Side-chain edits in a nanobody directed at holo-ACP synthase

Target, holo-ACP synthase from Archangiaceae: MRLVGHGIDIVEVGRIRDLLATSREDFEPAWFTSVEQEAARQHPDPAAFYARRHAAKEAVLKALGTGLTQDIAPIDVEIQAQESGAPVVVLSGGALAVAKQLGIRRWLLSISDTEHLAIASALALQDDS

Starting binder, a nanobody (VHH): QVQLQESGGGLVQAGGSLRLSCTASGRTLYIKAMGWFRQAPGKDREFVAAIILSSGITDNAGSVKGRFTISRDNAKNTVYLQMNSLKPEDTAVYYCAAAESPYTSLRRSVIYWGQGTQVTVSS

The predicted pose of the binder on its target:
Amino acid sequence: MRLVGHGIDIVEVGRIRDLLATSREDFEPAWFTSVEQEAARQHPDPAAFYARRHAAKEAVLKALGTGLTQDIAPIDVEIQAQESGAPVVVLSGGALAVAKQLGIRRWLLSISDTEHLAIASALALQDDS
Amino acid sequence: QVQLQESGGGLVQAGGSLRLSCTASGRTLYIKAMGWFRQAPGKDREFVAAIILSSGITDNAGSVKGRFTISRDNAKNTVYLQMNSLKPEDTAVYYCAAAESPYTSLRRSVIYWGQGTQVTVSS
């Protein structure tokens, strides 16, 4: 496995909480898939849940090196959880297309948080040769 | 928690120029991309131009390429749309828009909208 991209991002939970309180109607559908929104409703602290996803999506997009001119949205990156609780990256749309162009076959995603901050690290991996 | 204030709209003759400004206030630290959309009467809102605030990289709609230039002044939290060679088809309400990611298309990631400023281009 060869490392071909790395992204890291940090997010204030309080900012996400404020966005949900003041701008939910634009923010929530722009950033989170329906799967993620359903999971957030089941979480005791939806703002913290969303902060972790927000940081993870930014880390993944940074590792892809995408920008304004590609047709990519934050919802093209879905963060799911395995039964173990480990985060899994699922790409769709424009984000998936870029990952295929780069030969990305696997993601390693790690998320850590406190009451106030969420941080995510994403590694994009391709097969050797 | 973020407010976008447009200015610079008005009435102008075909072939003329206008410069729109949009100033962001509030919690602007997290704004990474800004841009402009427009909506003519009876039409859907359409993308005009975007800029990544940190790098200055821009994206322009094909319909305005070569005529409109987006720029920024980060010290003032302001972006500008220089509109040259204006045509009657450019008549619309122009909306400032902002997003918190530099890694996505502004078309699909706007979370803050301004109130809009009218641009009218007469024959």

The target site comprised helical residues, including R15, D18, L19, F27, W31, E58, L61, K62, P74 and D76, and a loop running from T66 to A73. The binder's CDR3 spanned both helices and loop, CDR2 lay against the loop, and CDR1 reached the area around target R15. Residues are numbered sequentially along each chain, not by an antibody scheme. All structures and outcomes were computed rather than measured, so every statement about binding is a prediction. Each round tested an edit on the baseline, the best design up to that point.

Round 1. S101->H replaced a CDR3 serine that rested against target W31 and hydrogen-bonded to target E58. The edit was predicted to strongly disfavor complex formation and was dropped. Histidine touched both residues but made no hydrogen bond. Binder Y103 also lost its packing against target E58 and L61, as did binder D59 against target L68. The ring probably both removed a useful polar contact and crowded its neighbors.

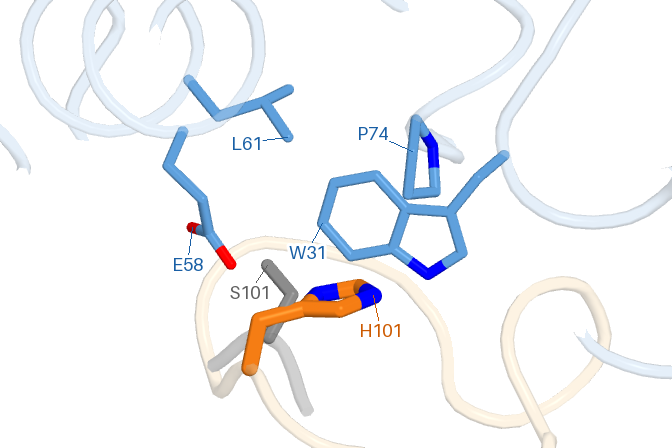
S101->H with target W31, E58, L61 and P74, showing the old side chain in gray, the new one in orange and target residues in blue. Throughout, dashed lines are the polar contacts of just the one model drawn; only those that persist from model to model count as bonds in the text.

Round 2. T104->N altered a CDR3 threonine seated among target L61, I72, A73 and P74. Predicted affinity fell far below the baseline, and threonine stayed. Asparagine kept only the P74 contact, while binder D59 drew away from target L68 and T69, and binder Y103 from target E58. A longer, more polar amide may have fitted poorly in this largely nonpolar recess.

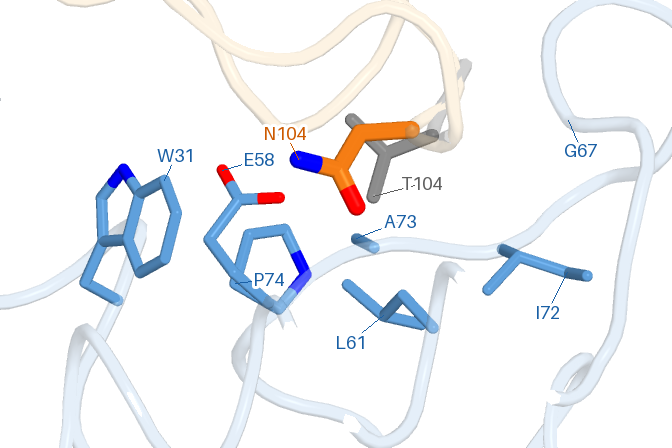
T104->N with target W31, E58, L61, G67, I72, A73 and P74.

Round 3. I57->W enlarged a CDR2 residue that only grazed target L68. In summary, the edit was a predicted setback, and it was not kept. Tryptophan engaged L68 no more than isoleucine had, and the only new contact was between binder R108 and target D71. The contacts did not explain the decline.

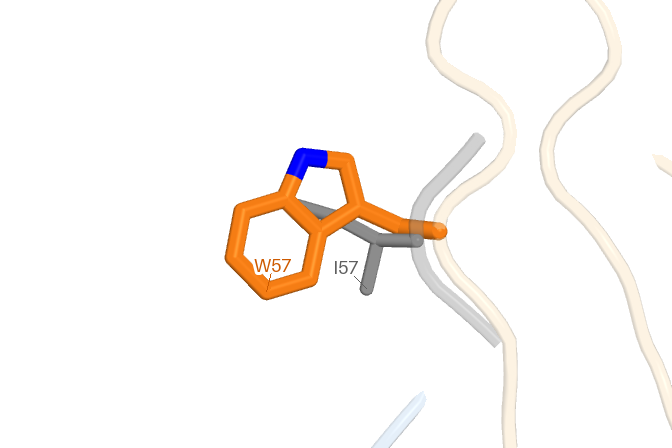
I57->W, with no target residue near enough to be drawn.

Round 4. Y112->F removed the hydroxyl from a CDR3 tyrosine lying against target L19. With this edit included, the binder was expected to outbind the baseline, and it became the new baseline. Phenylalanine kept the L19 contact, and binder E100 gained a hydrogen bond to target H54. A wholly nonpolar ring plausibly suited the leucine better, although the new bond may also have contributed.

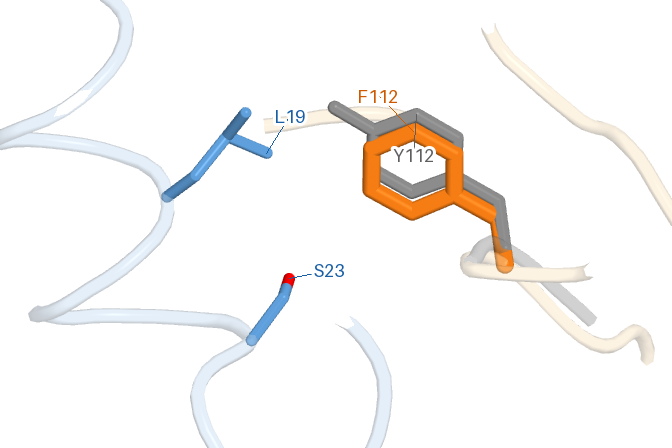
Y112->F with target L19 and S23.

Round 5. Y103->N replaced a CDR3 tyrosine that contacted target E58, L61 and K62 and made a backbone hydrogen bond to target T66. The edit was computed to destabilize binding and was discarded. Asparagine retained the T66 bond and L61 contact and hydrogen-bonded to E58, but no longer reached K62. Binder E100 added hydrogen bonds to target R15 and W31. These polar gains apparently could not replace the broad packing surface of the ring.

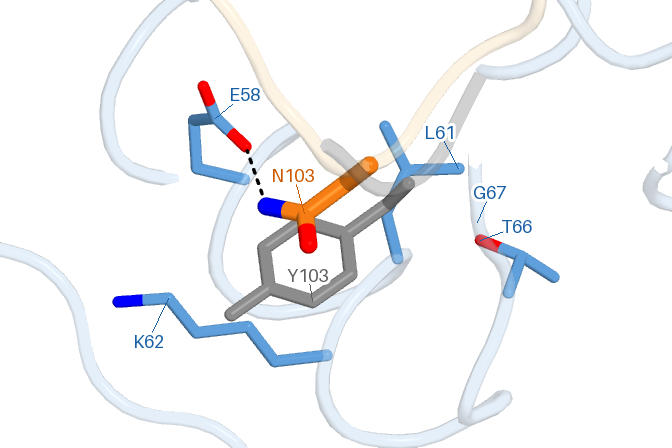
Y103->N with target E58, L61, K62, T66 and G67.

Round 6. D59->R reversed the charge of a CDR2 residue that leaned on target L68 and T69. In the model, the edit disfavored complex formation, so aspartate remained. Arginine touched the same two residues, while target D71 gained a salt bridge from binder R107 and packing from binder R108. These contacts gave no clear reason for the result.

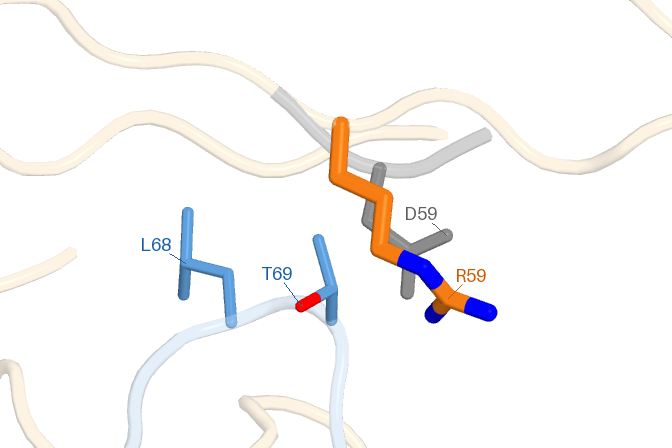
D59->R with target L68 and T69.

Round 7. S105->G removed the side chain of a CDR3 residue whose backbone hydrogen-bonded to that of target I72. Predicted affinity stayed near the baseline, and the edit was not adopted. Glycine preserved the bond and added another to the backbone of target Q70, and binder E100 gained one to target W31. The position seemed to act mainly through its backbone.

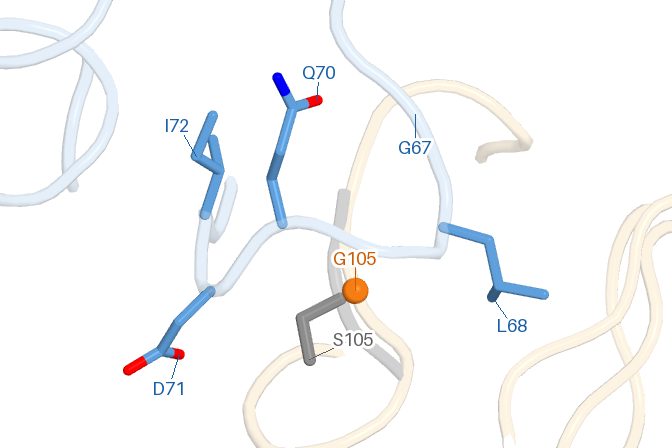
S105->G with target G67, L68, Q70, D71 and I72.

Round 8. T104->W put a large aromatic residue where threonine had contacted target L61, I72, A73 and P74. The prediction was a major setback, and the baseline stood. Tryptophan kept all four contacts, added target W31, K57, E58 and V77, and hydrogen-bonded to E58. Binder Y30 and E100 gained contacts too. However, binder Y103 lost its backbone bond to target T66, and binder A50 left target L68. The bulk probably pushed the binder out of register with the target loop.

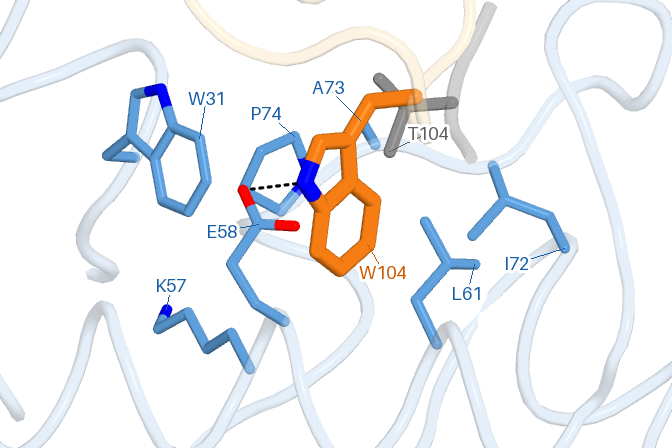
T104->W with target W31, K57, E58, L61, I72, A73 and P74.

Round 9. S105->D introduced a negative charge at the serine that paired, backbone to backbone, with target I72. A binder carrying it was expected to track the baseline closely, and serine was kept. Aspartate maintained the bond and touched target L68 and D71, while binder R27 gained contact with target R15. Repulsion from the nearby D71 carboxylate may have offset the added packing.

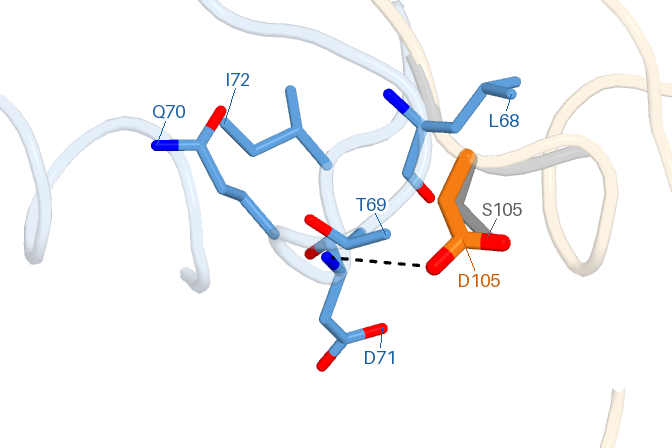
S105->D with target L68, T69, Q70, D71 and I72.

Round 10. S101->A removed the hydroxyl from the serine that touched target W31 and hydrogen-bonded to target E58. Complex formation was predicted to be strongly disfavored, and the edit was rejected. Alanine still met W31 but could not bond to E58, and binder D59 lost contact with target L68. Since a small replacement and a large one had both fared badly, the missing hydrogen bond was a likely common cause.

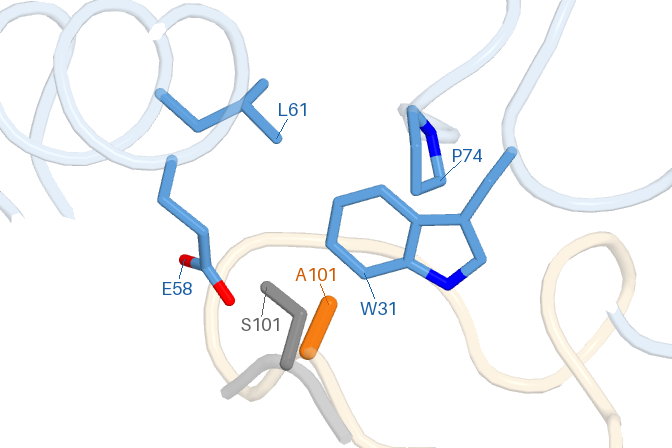
S101->A with target W31, E58, L61 and P74.

Round 11. Y30->D replaced a CDR1 tyrosine that hydrogen-bonded to target E12 and lay against target R15. Computed affinity was essentially retained, and the baseline did not change. Aspartate kept the R15 contact without the E12 bond, and binder E100 gained a hydrogen bond to target W31. The E12 bond appeared dispensable, or its loss was compensated.

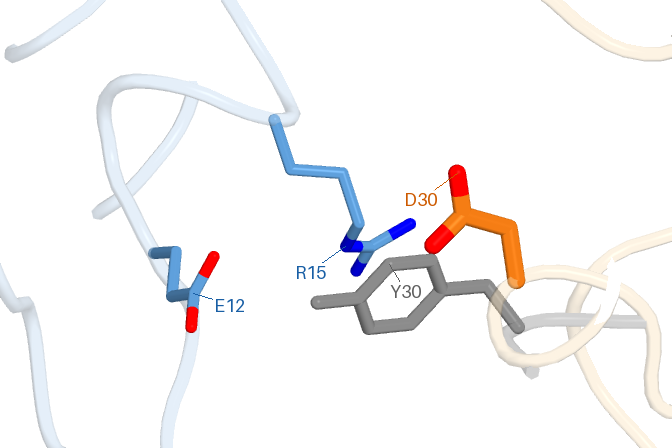
Y30->D with target E12 and R15.

Round 12. T104->G deleted the side chain that sat among target L61, I72, A73 and P74. This amounted to a predicted setback and was not carried forward. Glycine only brushed the target loop, and binder Y103 lost its backbone bond to target T66, although binder Y30 and E100 gained contacts on the helices. An unfilled recess and a more flexible CDR3 were plausible causes.

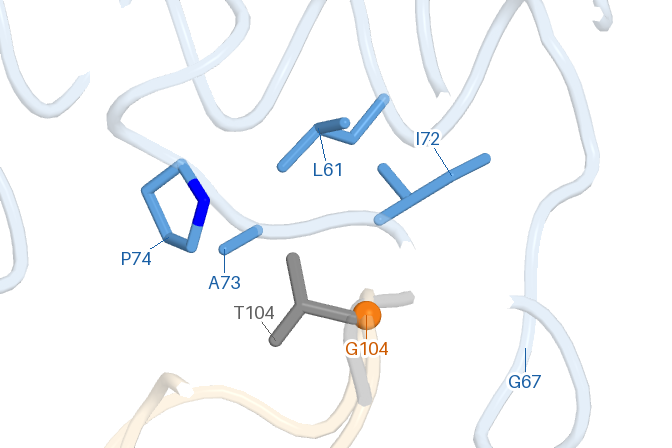
T104->G with target L61, G67, I72, A73 and P74.

Round 13. A33->V enlarged a CDR1 alanine that scarcely reached target L68. With valine present, the binder was predicted to outbind the baseline, and the edit joined Y112->F in a new baseline. Valine packed against L68, and binder Y103 gained packing with target T66. The branched side chain probably filled a gap beside the leucine, which binder A50, I52 and D59 also contacted.

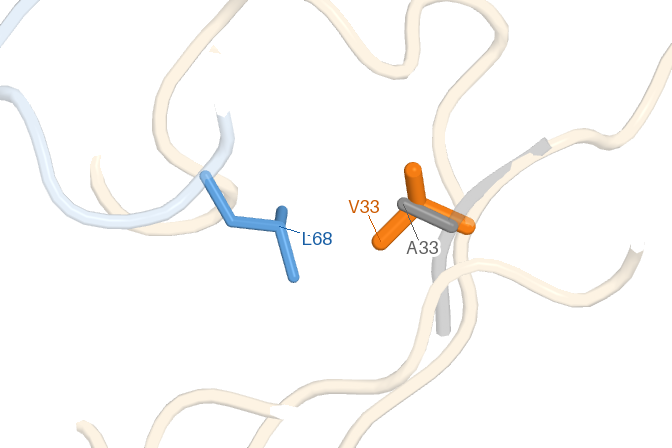
A33->V with target L68.

Round 14. R108->Y replaced a CDR3 arginine that hydrogen-bonded to the backbone of target D71, touched target A73 and formed a salt bridge with target D76. The computed verdict was neutral for binding, and arginine stayed. Tyrosine hydrogen-bonded to D71 and lay along target D71, I72 and A73. Binder P102 gained a backbone bond with target L68, while binder Y103 lost its packing with target T66. The new contacts may have balanced the lost salt bridge.

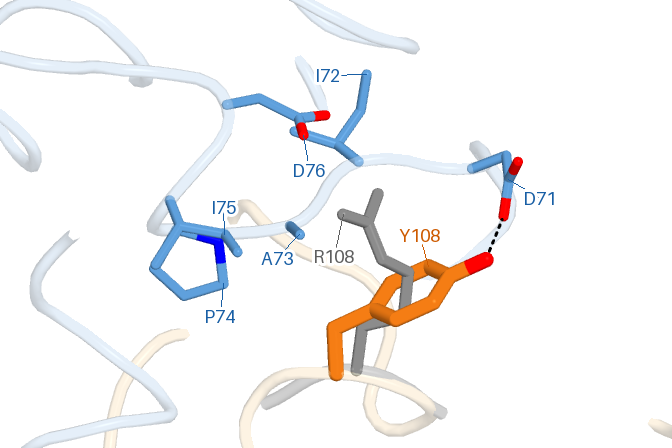
R108->Y with target D71, I72, A73, P74, I75 and D76.

Round 15. E100->D shortened a CDR3 glutamate that formed a salt bridge with target R15 and a hydrogen bond with target H54. Predicted affinity improved over the baseline, and the edit was carried forward. Aspartate kept both interactions and added packing and a hydrogen bond with target W31. Binder Y30 traded its bond to target E12 for one to D18 and touched target L19. Binder F112 reached target S23, and binder Y103 lost packing with target T66. The shorter acid probably seated the binder better against the helices, since a W31 bond had also appeared in earlier rounds without a net gain.

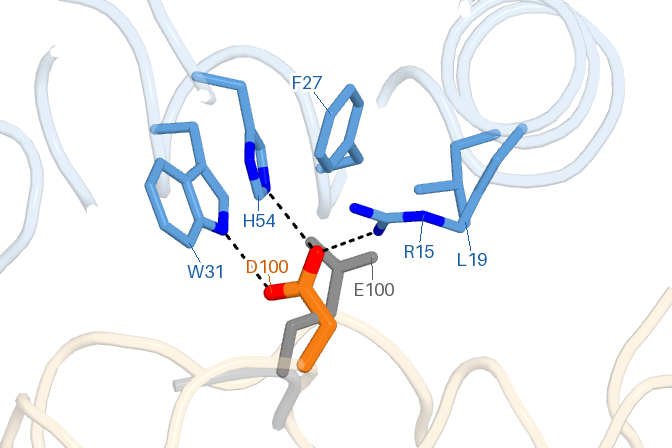
E100->D with target R15, L19, F27, W31 and H54.

Round 16. T104->S removed a methyl group from the threonine that contacted target L61, I72, A73 and P74. With this edit, the binder was expected to perform much like the baseline, which was left unchanged. Serine kept only the P74 contact, as asparagine had with a far poorer result. Small size together with a hydroxyl therefore seemed to matter more here than the extent of packing.

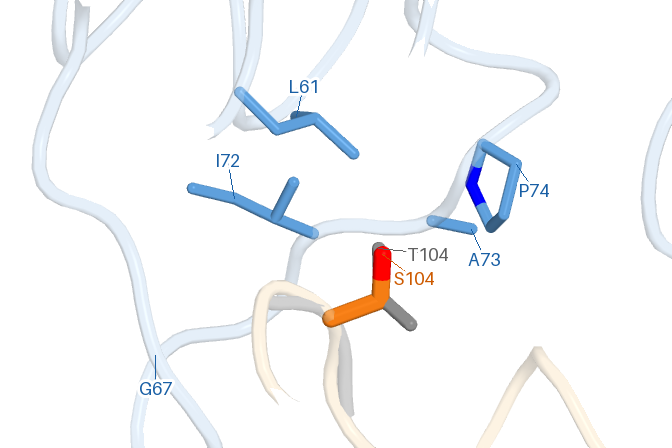
T104->S with target L61, G67, I72, A73 and P74.

The best design overall carried A33->V + E100->D + Y112->F. It was predicted to bind far better than the starting nanobody, and its interface was modeled with confidence.

Final sequence: QVQLQESGGGLVQAGGSLRLSCTASGRTLYIKVMGWFRQAPGKDREFVAAIILSSGITDNAGSVKGRFTISRDNAKNTVYLQMNSLKPEDTAVYYCAAADSPYTSLRRSVIFWGQGTQVTVSS

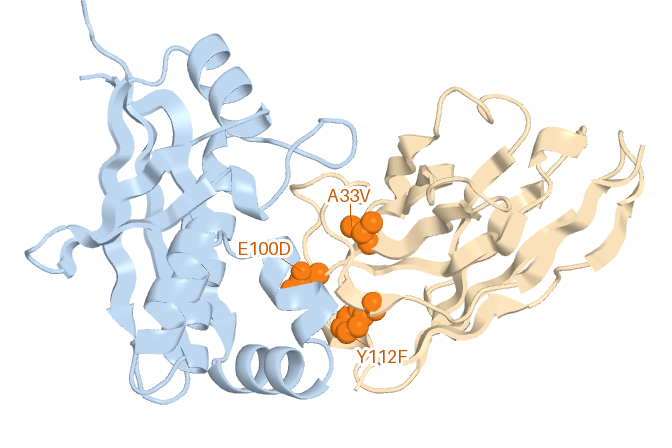
The whole final complex, with the target in pale blue, the binder in pale orange and the side chains that differ from the start as orange spheres.

Taken together, the predictions favored a binder anchored by a closely fitted CDR3. Binder position 101 called for serine, whose hydroxyl bonded to target E58, and position 103 for a tyrosine ring across target E58, L61 and K62. Position 104 needed a small hydroxyl-bearing residue, threonine or serine, beside target P74. Around this core, the predicted gains came from conservative edits: a short acid at binder position 100 among target R15, W31 and H54, a nonpolar ring at 112 against target L19, and a small branched hydrophobe at 33 against target L68. Binder positions 30, 105 and 108 tolerated the replacements tried, with 105 always keeping its backbone bond to target I72.

The predictions argued against removing the hydroxyl at binder position 101 or the ring at 103, and against an amide, a bulky ring or glycine at 104. They also disfavored tryptophan at 57 and arginine at 59 in CDR2. Extra contacts alone did not ensure better predicted binding, and the favored designs refined the fit while leaving CDR3 seated against target E58 and the adjoining loop.